Biochemist: Our target is a ferredoxin, or possibly one domain of it, a small iron-sulfur protein that carries electrons. The binder is an antibody Fv, with residues numbered straight along each chain.
Target sequence: MGKYKLEHDRPNCIGCGACAAVCPEFWEMVEDGKSDIKGAPTRSDHWQEAEFDEKDFEGNKEAADACPVNVIHITNKETGEKVI
Starting design: VH: QVQLVQSGAEVKKPGASVKVSCKASGYTFTKTYMHWVRQAPGQGLEWMGTILPKVGLINYAQKFQGRVSMTRDTSTSTVYMELSSLRYEDTAVYYCARSKRLESKRGGSPRKMVDFYWGQGTLVTVSS VL: QSVLTQPASVSGSPGQSITISCTGTSSDVGNLDFLSWYQQHPGKAPKLMIYEAIKLSSGVSSRFSGSKSGNTASLTISGLQAEDEADYYCFSIARNGRHVFGGGTKLTVL

Computed backbone of the complex, before any changes:
């Protein structure tokens, strides 16, 4: 069970490529021009969700910070804190 | 204090290329998007592209695809814009402009404030 | 023609309010949540007035405000002053990480 929840509001992704460039271990650009969290299931609202541990925090945080439309969110699952 | 200092004015002939530099100081160069924007005499602002210096990620305006090349040198905190196959209509002032995006801190809600700091502009004149 | 359409000019008298519109004409500009407004006086670099469609930039008079509805964003200036006479541009993020300026609006204070 990962310490952090990673969410992607994929419907509102504009396809700038920043998350995949900054954090290629978790993010990739796909055929429709948007990014995916690699291997992440898609929710009924078309968001993507994954979990990650402390070692991947800085990479995913950097991806979220680089998103110009703020569609990448990180929550600390232990505290409930919305990091971004 | 944030400063963007651009290279000096240039006069070029049609068909030539121009390379404008923009040296940045006063902030974390690698994590902030840099834009290039031009303004022809008496005309509006025209966005040319962005670069994210840390990873060299580039997005060009479609109009300039194939004629523009944006690069950076992280050791000197400098971005470059090169425009090739110059035409008379490329006569303009070329600006670099830094978008400001506050980095969030671990364990806190991020502040998302976008601002631009502009370079002083570089006049490029294309004439015979 | 720009995918962000602005009126070419607007005018108003000192003390009055005016509104400048910016309308997205292409699906490439989306819902305008990350639209900015810039003021440019002659010979000077643009100055950020409004960001994220509605948020006032630091150090900018509260006489300036932004709003949006549907695919149209608006810049409203209340209590017009002579120094408000300038060109105004909307600027938005677009698809594929591109960005676009509106064509600009010249504000004249009569």
């Amino acid at each position: 069970m990962g310490k952090y929840k990673l969410e992607h509001d994929r419907p509102n992704c504009i396809g700038c490529g920043a998350c995949a460039a900054v954090c290629p271990e978790f993010w990739e650009m796909v055929e429709d021009g948007k990014s995916d969290i690699k291997g992440a299931p898609t929710r009924s609202d078309h968001w993507q969700e994954a979990e990650f541990d402390e070692k991947d925090f800085e990479g995913n945080k950097e991806a979220a910070d680089a998103c110009p439309v703020n569609v990448i969110h990180i929550t600390n699952k232990e505290t409930g804190e919305k990091v971004i | 204090q944030v400063q963007l200092v651009q290279s000096g004015a240039e006069v070029k002939k049609p068909g030539a290329s121009v390379k404008v530099s923009c040296k940045a100081s006063g902030y974390t160069f690698t994590k902030t998007y840099m834009h290039w924007v031009r303004q022809a005499p008496g005309q509006g602002l025209e966005w040319m592209g962005t670069i994210l210096p840390k990873v060299g990620l580039i997005n060009y305006a479609q109009k300039f695809q194939g004629r523009v090349s944006m690069t950076r040198d992280t050791s000197t905190s400098t971005v470059y814009m090169e425009l090739s196959s110059l035409r008379y209509e490329d006569t303009a002032v070329y600006y670099c402009a830094r978008s400001k995006r506050l980095e969030s801190k671990r364990g806190g809600s991020p502040r998302k404030m976008v601002d631009f700091y502009w370079g002083q502009g570089t006049l490029v004149t294309v004439s015979s | 023609q720009s995918v962000l359409t602005q009126p070419a000019s607007v005018s108003g008298s000192p003390g009055q309010s005016i509104t400048i519109s910016c309308t997205g004409t292409s699906s490439d500009v989306g819902n305008l949540d990350f639209l900015s407004w810039y003021q440019q006086h002659p010979g000077k670099a643009p100055k950020l007035m409004i960001y994220e469609a509605i948020k006032l930039s630091s150090g900018v008079s509260s006489r300036f405000s932004g709003s949006k509805s549907g695919n149209t964003a608006s810049l409203t200036i209340s209590g017009l002053q002579a120094e408000d006479e300038a060109d105004y541009y909307c600027f938005s993020i677009a698809r594929n990480g591109r960005h676009v300026f509106g064509g600009g609006t010249k504000l004249t204070v009569l």
How does the starting design sit?

Structural biologist: Both chains touch the target. In CDR-H1, H:Y33 packs on the target's A66 and hydrogen-bonds to its backbone. In CDR-H2, H:K54 forms a salt bridge with E62, H:V55 and H:L57 cover A18, A21 and V22, and H:N59 bonds to the backbone of C16. The long CDR-H3 reaches out with several basic residues, while L:F34 and L:I93 pack around I14, P68 and V69. All of this, poses and binding effects alike, comes from computation; nothing was measured.

Biochemist: Does G to Y at position H:107, in CDR-H3, with N to T at L:96, in CDR-L3, undermine what the starting design already does well? H:G107 only grazes the target's E81, while L:N96 shares a backbone-to-backbone hydrogen bond with I14.

Structural biologist: No, this mutant is predicted to keep pace, so the starting design stays the best so far. H:Y107 still just grazes E81, and L:T96 keeps only a light touch on I14. The tyrosine's extra size seems to find nothing to pack on.

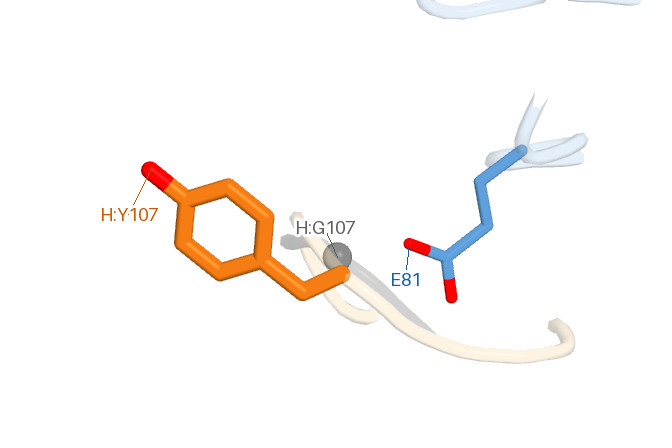
G to Y at H:107 beside the target's E81, with the old side chain gray, the new one orange and the target blue. These views use one predicted model apiece and draw its polar contacts as dashes; the discussion ignores those that don't recur across predictions.

Biochemist: I hope you don't mind my asking, but do R to Y at H:101 and E to L at H:103 reduce how well the binder holds on? Both are in CDR-H3. H:R101 hydrogen-bonds to N70 and to the backbone of D65 and C67; H:E103 makes slight contact with D65.

Structural biologist: Yes, the predicted hold is greatly reduced, and neither swap is kept. The pose shifts, neither new residue keeps a steady contact, and H:R106 loses its contacts with Y4, E54 and F57. Probably a neutral tyrosine can't replace a positive charge beside D65, though the two swaps came together.

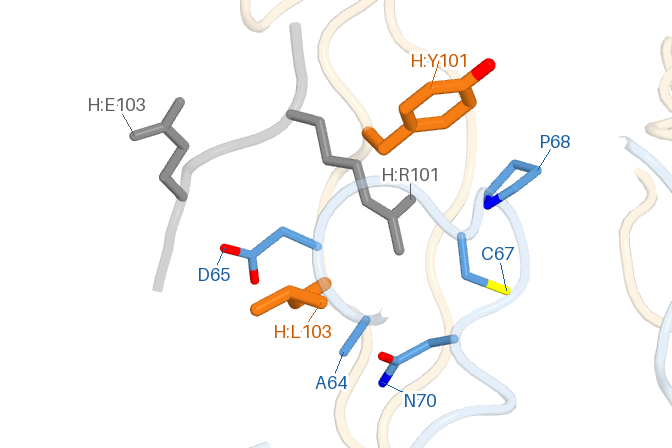
R to Y at H:101 and E to L at H:103, with the target's A64, D65, C67, P68 and N70.

Biochemist: Do S to Y at H:104 and G to D at H:107 sacrifice binding strength? In CDR-H3, H:S104 hydrogen-bonds to the target's K61, and H:G107 lies lightly against E81.

Structural biologist: Yes, some strength is sacrificed in the prediction, and the starting design remains the best. H:Y104 now packs on I84, but the bond to K61 is gone and H:P110 leaves I84. H:D107 still grazes E81, where two negative charges would be expected to repel. The pair can't be separated.

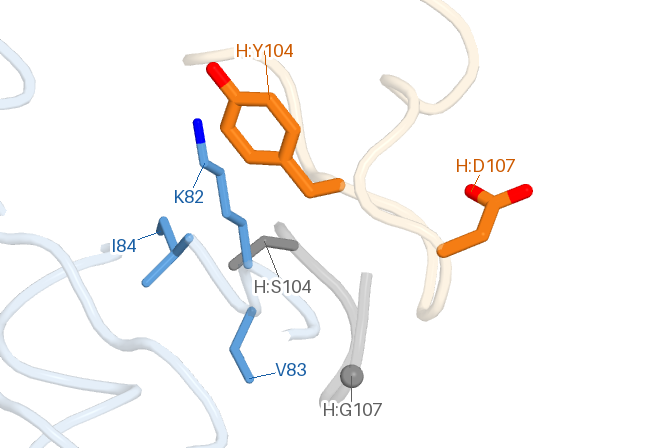
S to Y at H:104 and G to D at H:107, the old binder laid onto the new pose, with the target's K82, V83 and I84.

Biochemist: Does a triple mutant undermine the best design so far: L to D at H:57, N to D at H:59 and G to T at H:107? In CDR-H2, H:L57 packs on G17 and A18 and H:N59 bonds to the backbone of C16. H:G107 is the CDR-H3 glycine near E81.

Structural biologist: Yes, it is predicted to undermine it badly, and it is dropped. The model no longer places the binder with confidence, so new contacts can't be read. A likely factor is a charged aspartate replacing the greasy leucine against G17 and A18, but no single swap can be blamed.

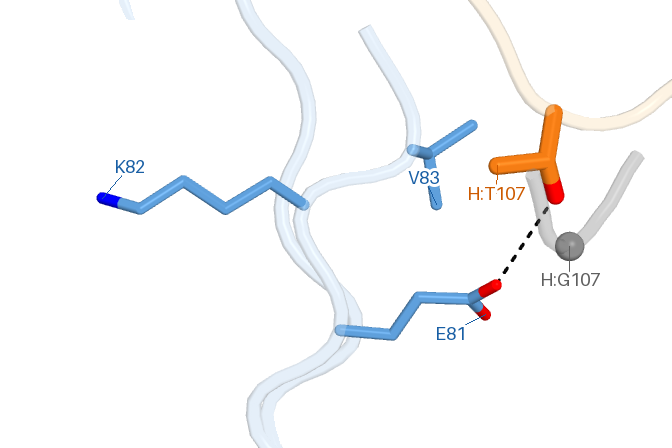
G to T at H:107, with the target's E81, K82 and V83.

Biochemist: Would R to G at H:106 loosen the binder's hold? That CDR-H3 arginine has a salt bridge with E54, a hydrogen bond to Y4 and packing on F57.

Structural biologist: No, the hold is computed to be about unchanged, so the arginine stays for now. H:G106 merely grazes E81, and H:K112 newly packs on P68. Losing a salt bridge at no cost is surprising, and the contacts don't fully explain it; perhaps a long, flexible arginine gains little there.

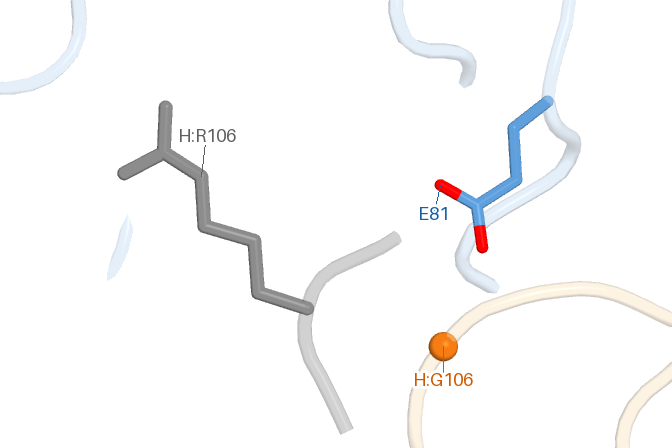
R to G at H:106, the old binder laid onto the new pose, with the target's E81.

Biochemist: Is binding strength sacrificed by S to N at H:109 with F to Y at L:34? H:S109, in CDR-H3, lightly touches K82 and V83. L:F34, in CDR-L1, packs on V69.

Structural biologist: No, strength is predicted to hold level, and neither swap is carried forward. H:N109 has no steady contact. L:Y34 still packs on V69, adds N70, and hydrogen-bonds to the backbone of V69. Tyrosine keeps the aromatic ring, which may be why it is tolerated.

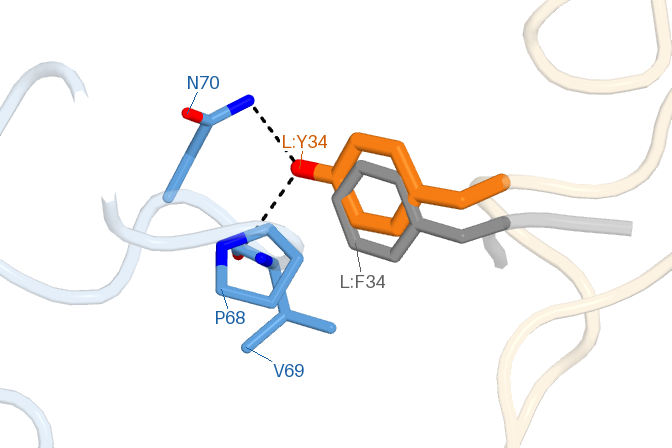
F to Y at L:34, with the target's P68, V69 and N70.

Biochemist: Does A to R at L:94 undermine what already works? This CDR-L3 alanine only skims I14.

Structural biologist: No, it keeps pace in the prediction, and the alanine stays. The arginine also only skims I14. Its charge appears to find no acidic partner there.

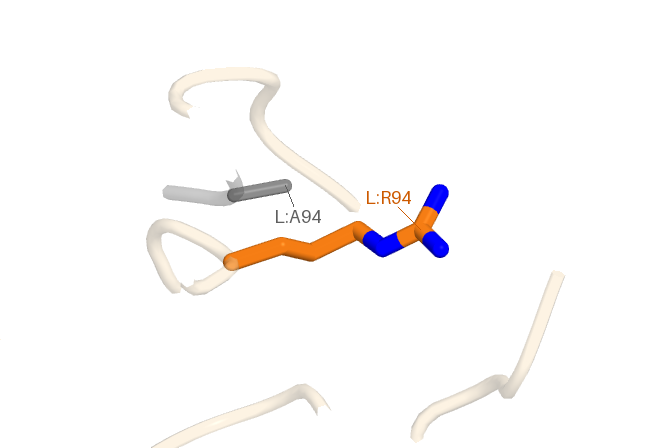
A to R at L:94, where no target residue is close enough to be drawn.

Biochemist: I hope this isn't a naive question, but do Y to L at H:33 and S to A at H:104 reduce the hold? H:Y33 packs on A66 and bonds to its backbone, and H:S104 bonds to K61.

Structural biologist: Yes, the expected loss is large, and both swaps are rejected. The binder has no reliable placement, so there are no contacts to interpret. Neither leucine nor alanine has a side chain that can hydrogen-bond, which probably hurts, but the shares of the two can't be told apart.

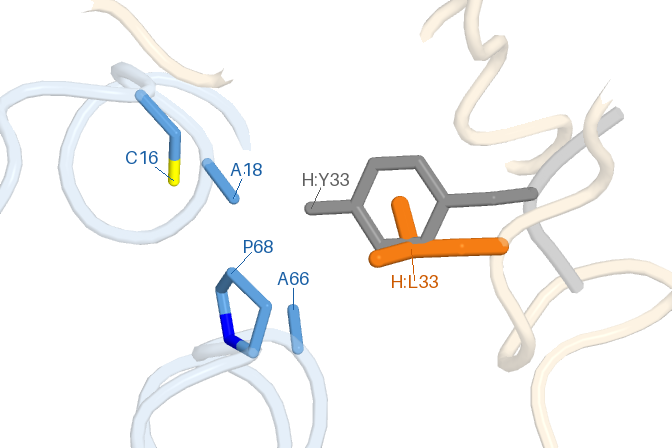
Y to L at H:33, with the target's C16, A18, A66 and P68.

Biochemist: And Y to W at H:33, on its own? Does it sacrifice strength, given the same packing and bond at A66?

Structural biologist: No, predicted strength improves, and this mutant becomes the best design so far. H:W33 keeps the hydrogen bond to the backbone of A66 and now packs on A18. The likely reason is a larger aromatic surface that can still hydrogen-bond.

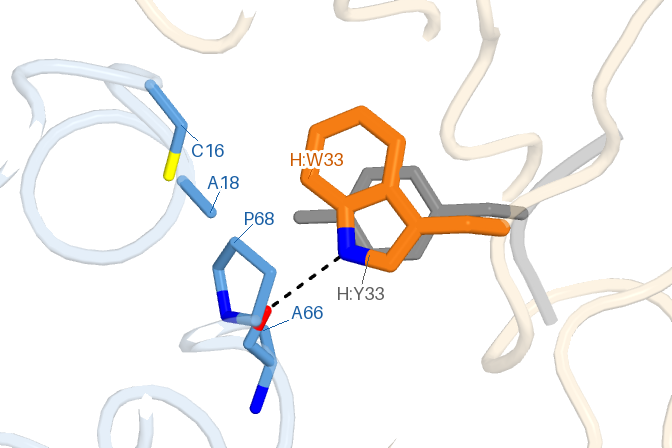
Y to W at H:33, with the target's C16, A18, A66 and P68.

Biochemist: With H:W33 in place, do G to R at H:108 and K to P at H:112 undermine the design? Both are in CDR-H3; H:G108 slightly touches V83, and H:K112 packs on N70.

Structural biologist: No, they build on it in the prediction, and both are carried forward. Yet H:R108 has no steady contact, and H:P112 rests only lightly on P68 and V69. The contacts don't explain the gain. Proline's rigidity may help the loop, but the swaps weren't separated.

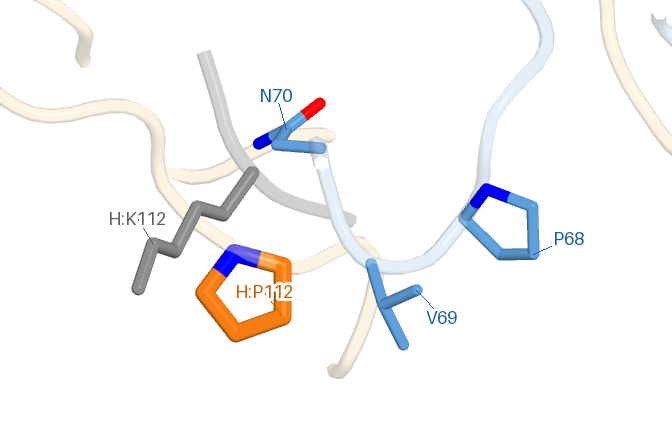
K to P at H:112, the old binder laid onto the new pose, with the target's P68, V69 and N70.

Biochemist: Does the hold suffer from P to L at H:110, F to W at L:34 and N to I at L:96? At this stage H:P110 packs on N70, L:F34 packs on I14 and V69, and L:N96 keeps its backbone pairing with I14.

Structural biologist: Yes, the modelled hold is reduced, and all three are dropped. H:L110 has no steady contact, L:W34 keeps V69 but not I14, and L:I96 keeps the backbone pairing. H:R106 regains Y4, E54 and F57, without rescuing the mutant. The bulkier tryptophan may fit less well beside I14, though three swaps share the result.

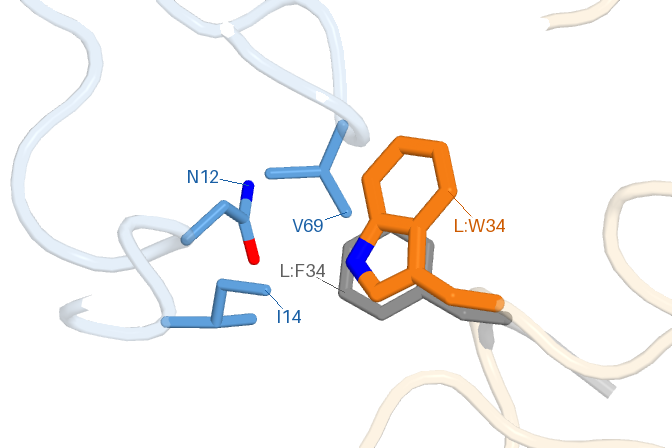
F to W at L:34, with the target's N12, I14 and V69.

Biochemist: Does N to G at L:96 alone sacrifice strength? The old residue's bond to I14 runs through the backbone.

Structural biologist: No, strength is predicted to be preserved, without a gain, so the asparagine stays. The glycine makes the same backbone bond, so the side chain is probably dispensable. Elsewhere H:W33 loses its packing on C16 and H:N59 its bond there; why that costs nothing is unclear.

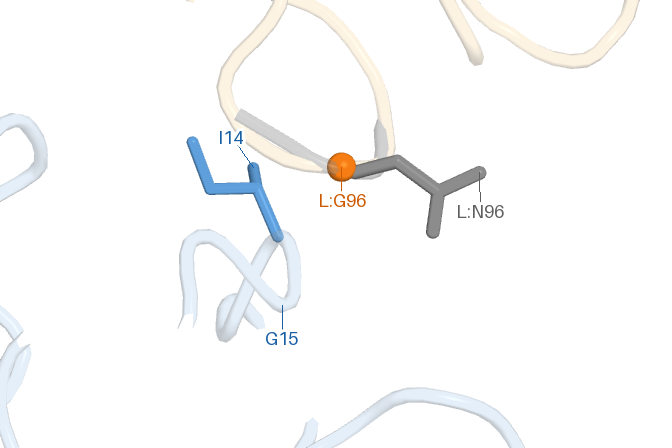
N to G at L:96, with the target's I14 and G15.

Biochemist: Does another triple undermine the best design so far: I to T at H:58, R to S at H:106 and L to I at L:32? H:I58, in CDR-H2, and L:L32, in CDR-L1, have no steady contact, and H:R106 now just grazes E81.

Structural biologist: No, it is predicted to build on it, and all three swaps are kept. None of the new residues has a steady contact itself. Instead H:R108 gains a salt bridge with E7 and packs on W47, though it also sits near the like-charged R43. Opposite charges plausibly help at E7, but which swap matters is unknown.

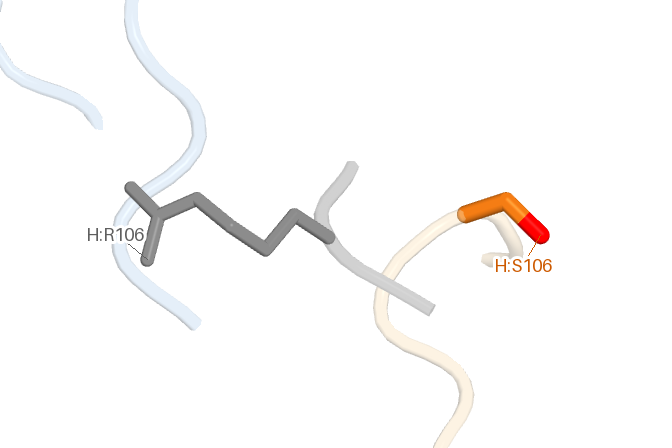
R to S at H:106, the old binder laid onto the new pose, where no target residue is close enough to be drawn.

Biochemist: In that design L:F34 packs on N12, I14 and V69. Does F to L there weaken the hold?

Structural biologist: Yes, the predicted hold is weaker, and the phenylalanine stays. L:L34 only brushes V69, and H:R108 loses E7, W47 and its closeness to R43. Leucine lacks the flat aromatic ring, which likely costs packing.

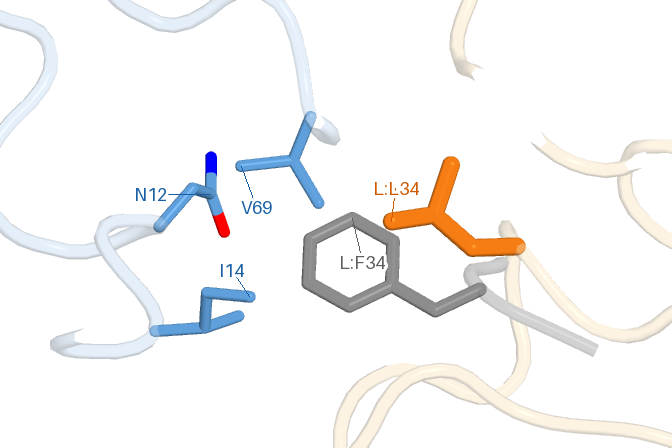
F to L at L:34, with the target's N12, I14 and V69.

Biochemist: Does M to L at H:113, in CDR-H3, sacrifice strength? The methionine packs on P68 and pairs with it backbone to backbone.

Structural biologist: Yes, strength is sacrificed in the prediction, and the methionine is kept. Leucine retains both contacts, and H:R108 merely moves away from R43, which ought not to hurt. The contacts don't explain this one.

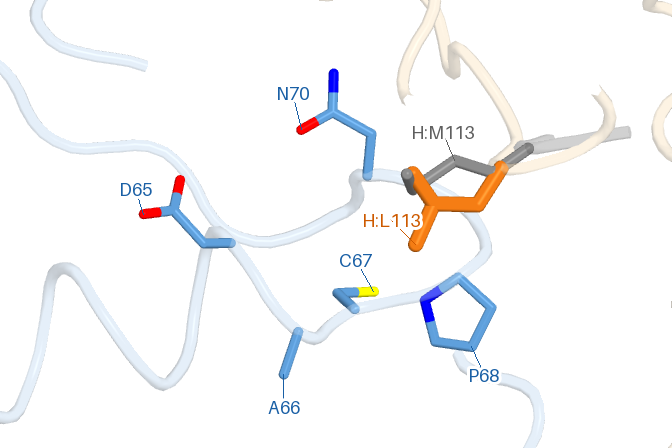
M to L at H:113, with the target's D65, A66, C67, P68 and N70.

Biochemist: Do L to I at H:57 and F to L at L:34 together undermine the design? H:L57 packs on G17 and A18, and L:F34 on N12, I14 and V69.

Structural biologist: Yes, severely, by the prediction, and neither is kept. H:I57 packs on G17 and A21 but leaves A18, L:L34 keeps only V69, and H:R108 again loses E7 and W47. H:M113 gains A66. The leucine at L:34 alone was less damaging, so the isoleucine, with its different shape, probably adds to the loss.

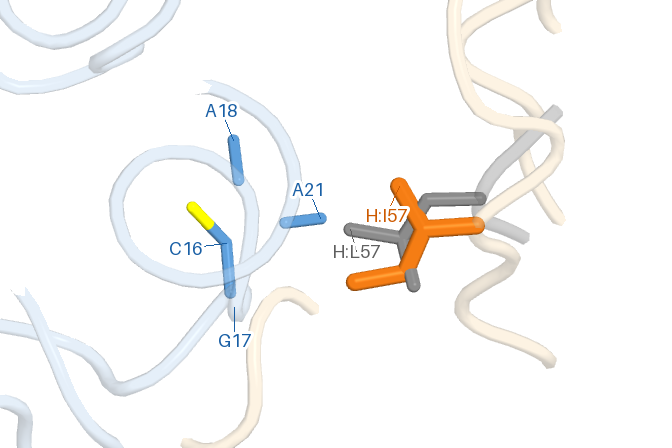
L to I at H:57, with the target's C16, G17, A18 and A21.

Biochemist: So which design comes out on top?

Structural biologist: The one with W33, T58, S106, R108 and P112 in the heavy chain and I32 in the light chain. It is predicted to be far better than the start, with a confidently modelled interface. Whether it really binds is unknown.
Final design: VH: QVQLVQSGAEVKKPGASVKVSCKASGYTFTKTWMHWVRQAPGQGLEWMGTILPKVGLTNYAQKFQGRVSMTRDTSTSTVYMELSSLRYEDTAVYYCARSKRLESKSGRSPRPMVDFYWGQGTLVTVSS VL: QSVLTQPASVSGSPGQSITISCTGTSSDVGNIDFLSWYQQHPGKAPKLMIYEAIKLSSGVSSRFSGSKSGNTASLTISGLQAEDEADYYCFSIARNGRHVFGGGTKLTVL

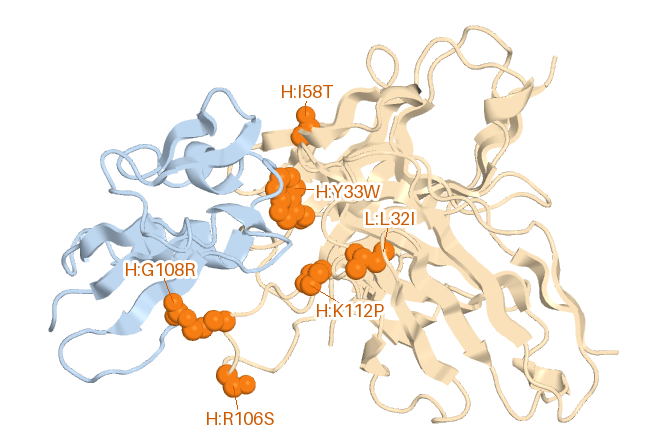
The whole final complex, target pale blue and binder pale orange, with the side chains that differ from the start as orange spheres.

Biochemist: What, then, does this target want from a binder?

Structural biologist: The predictions favor a large aromatic that can hydrogen-bond at H:33, against A18 and the backbone of A66; tryptophan beats tyrosine, and leucine appeared in a failed pair. At L:34 they favor a phenylalanine-sized ring over N12, I14 and V69. Tyrosine kept pace alongside another swap, leucine lost out, and tryptophan is doubtful. At H:57, leucine suits the small residues G17 and A18, while aspartate and isoleucine appeared only in losing combinations.

Biochemist: And the polar and charged positions?

Structural biologist: H:N59 bonds to the backbone of C16, and H:K54 pairs with E62, though lysine there was never varied. In CDR-H3, methionine at H:113 is favored over leucine for reasons we can't see. Arginine at H:108 can reach E7, but its benefit came bundled with other swaps. The arginine at H:106 looks dispensable, whereas replacing the one at H:101 coincided with a large loss. At L:96 the backbone bond to I14 survives without the asparagine side chain. What to avoid, as far as the predictions go, is acid in CDR-H2 against G17 and A18, probably more acid near E81, and trading the ring at L:34 for leucine.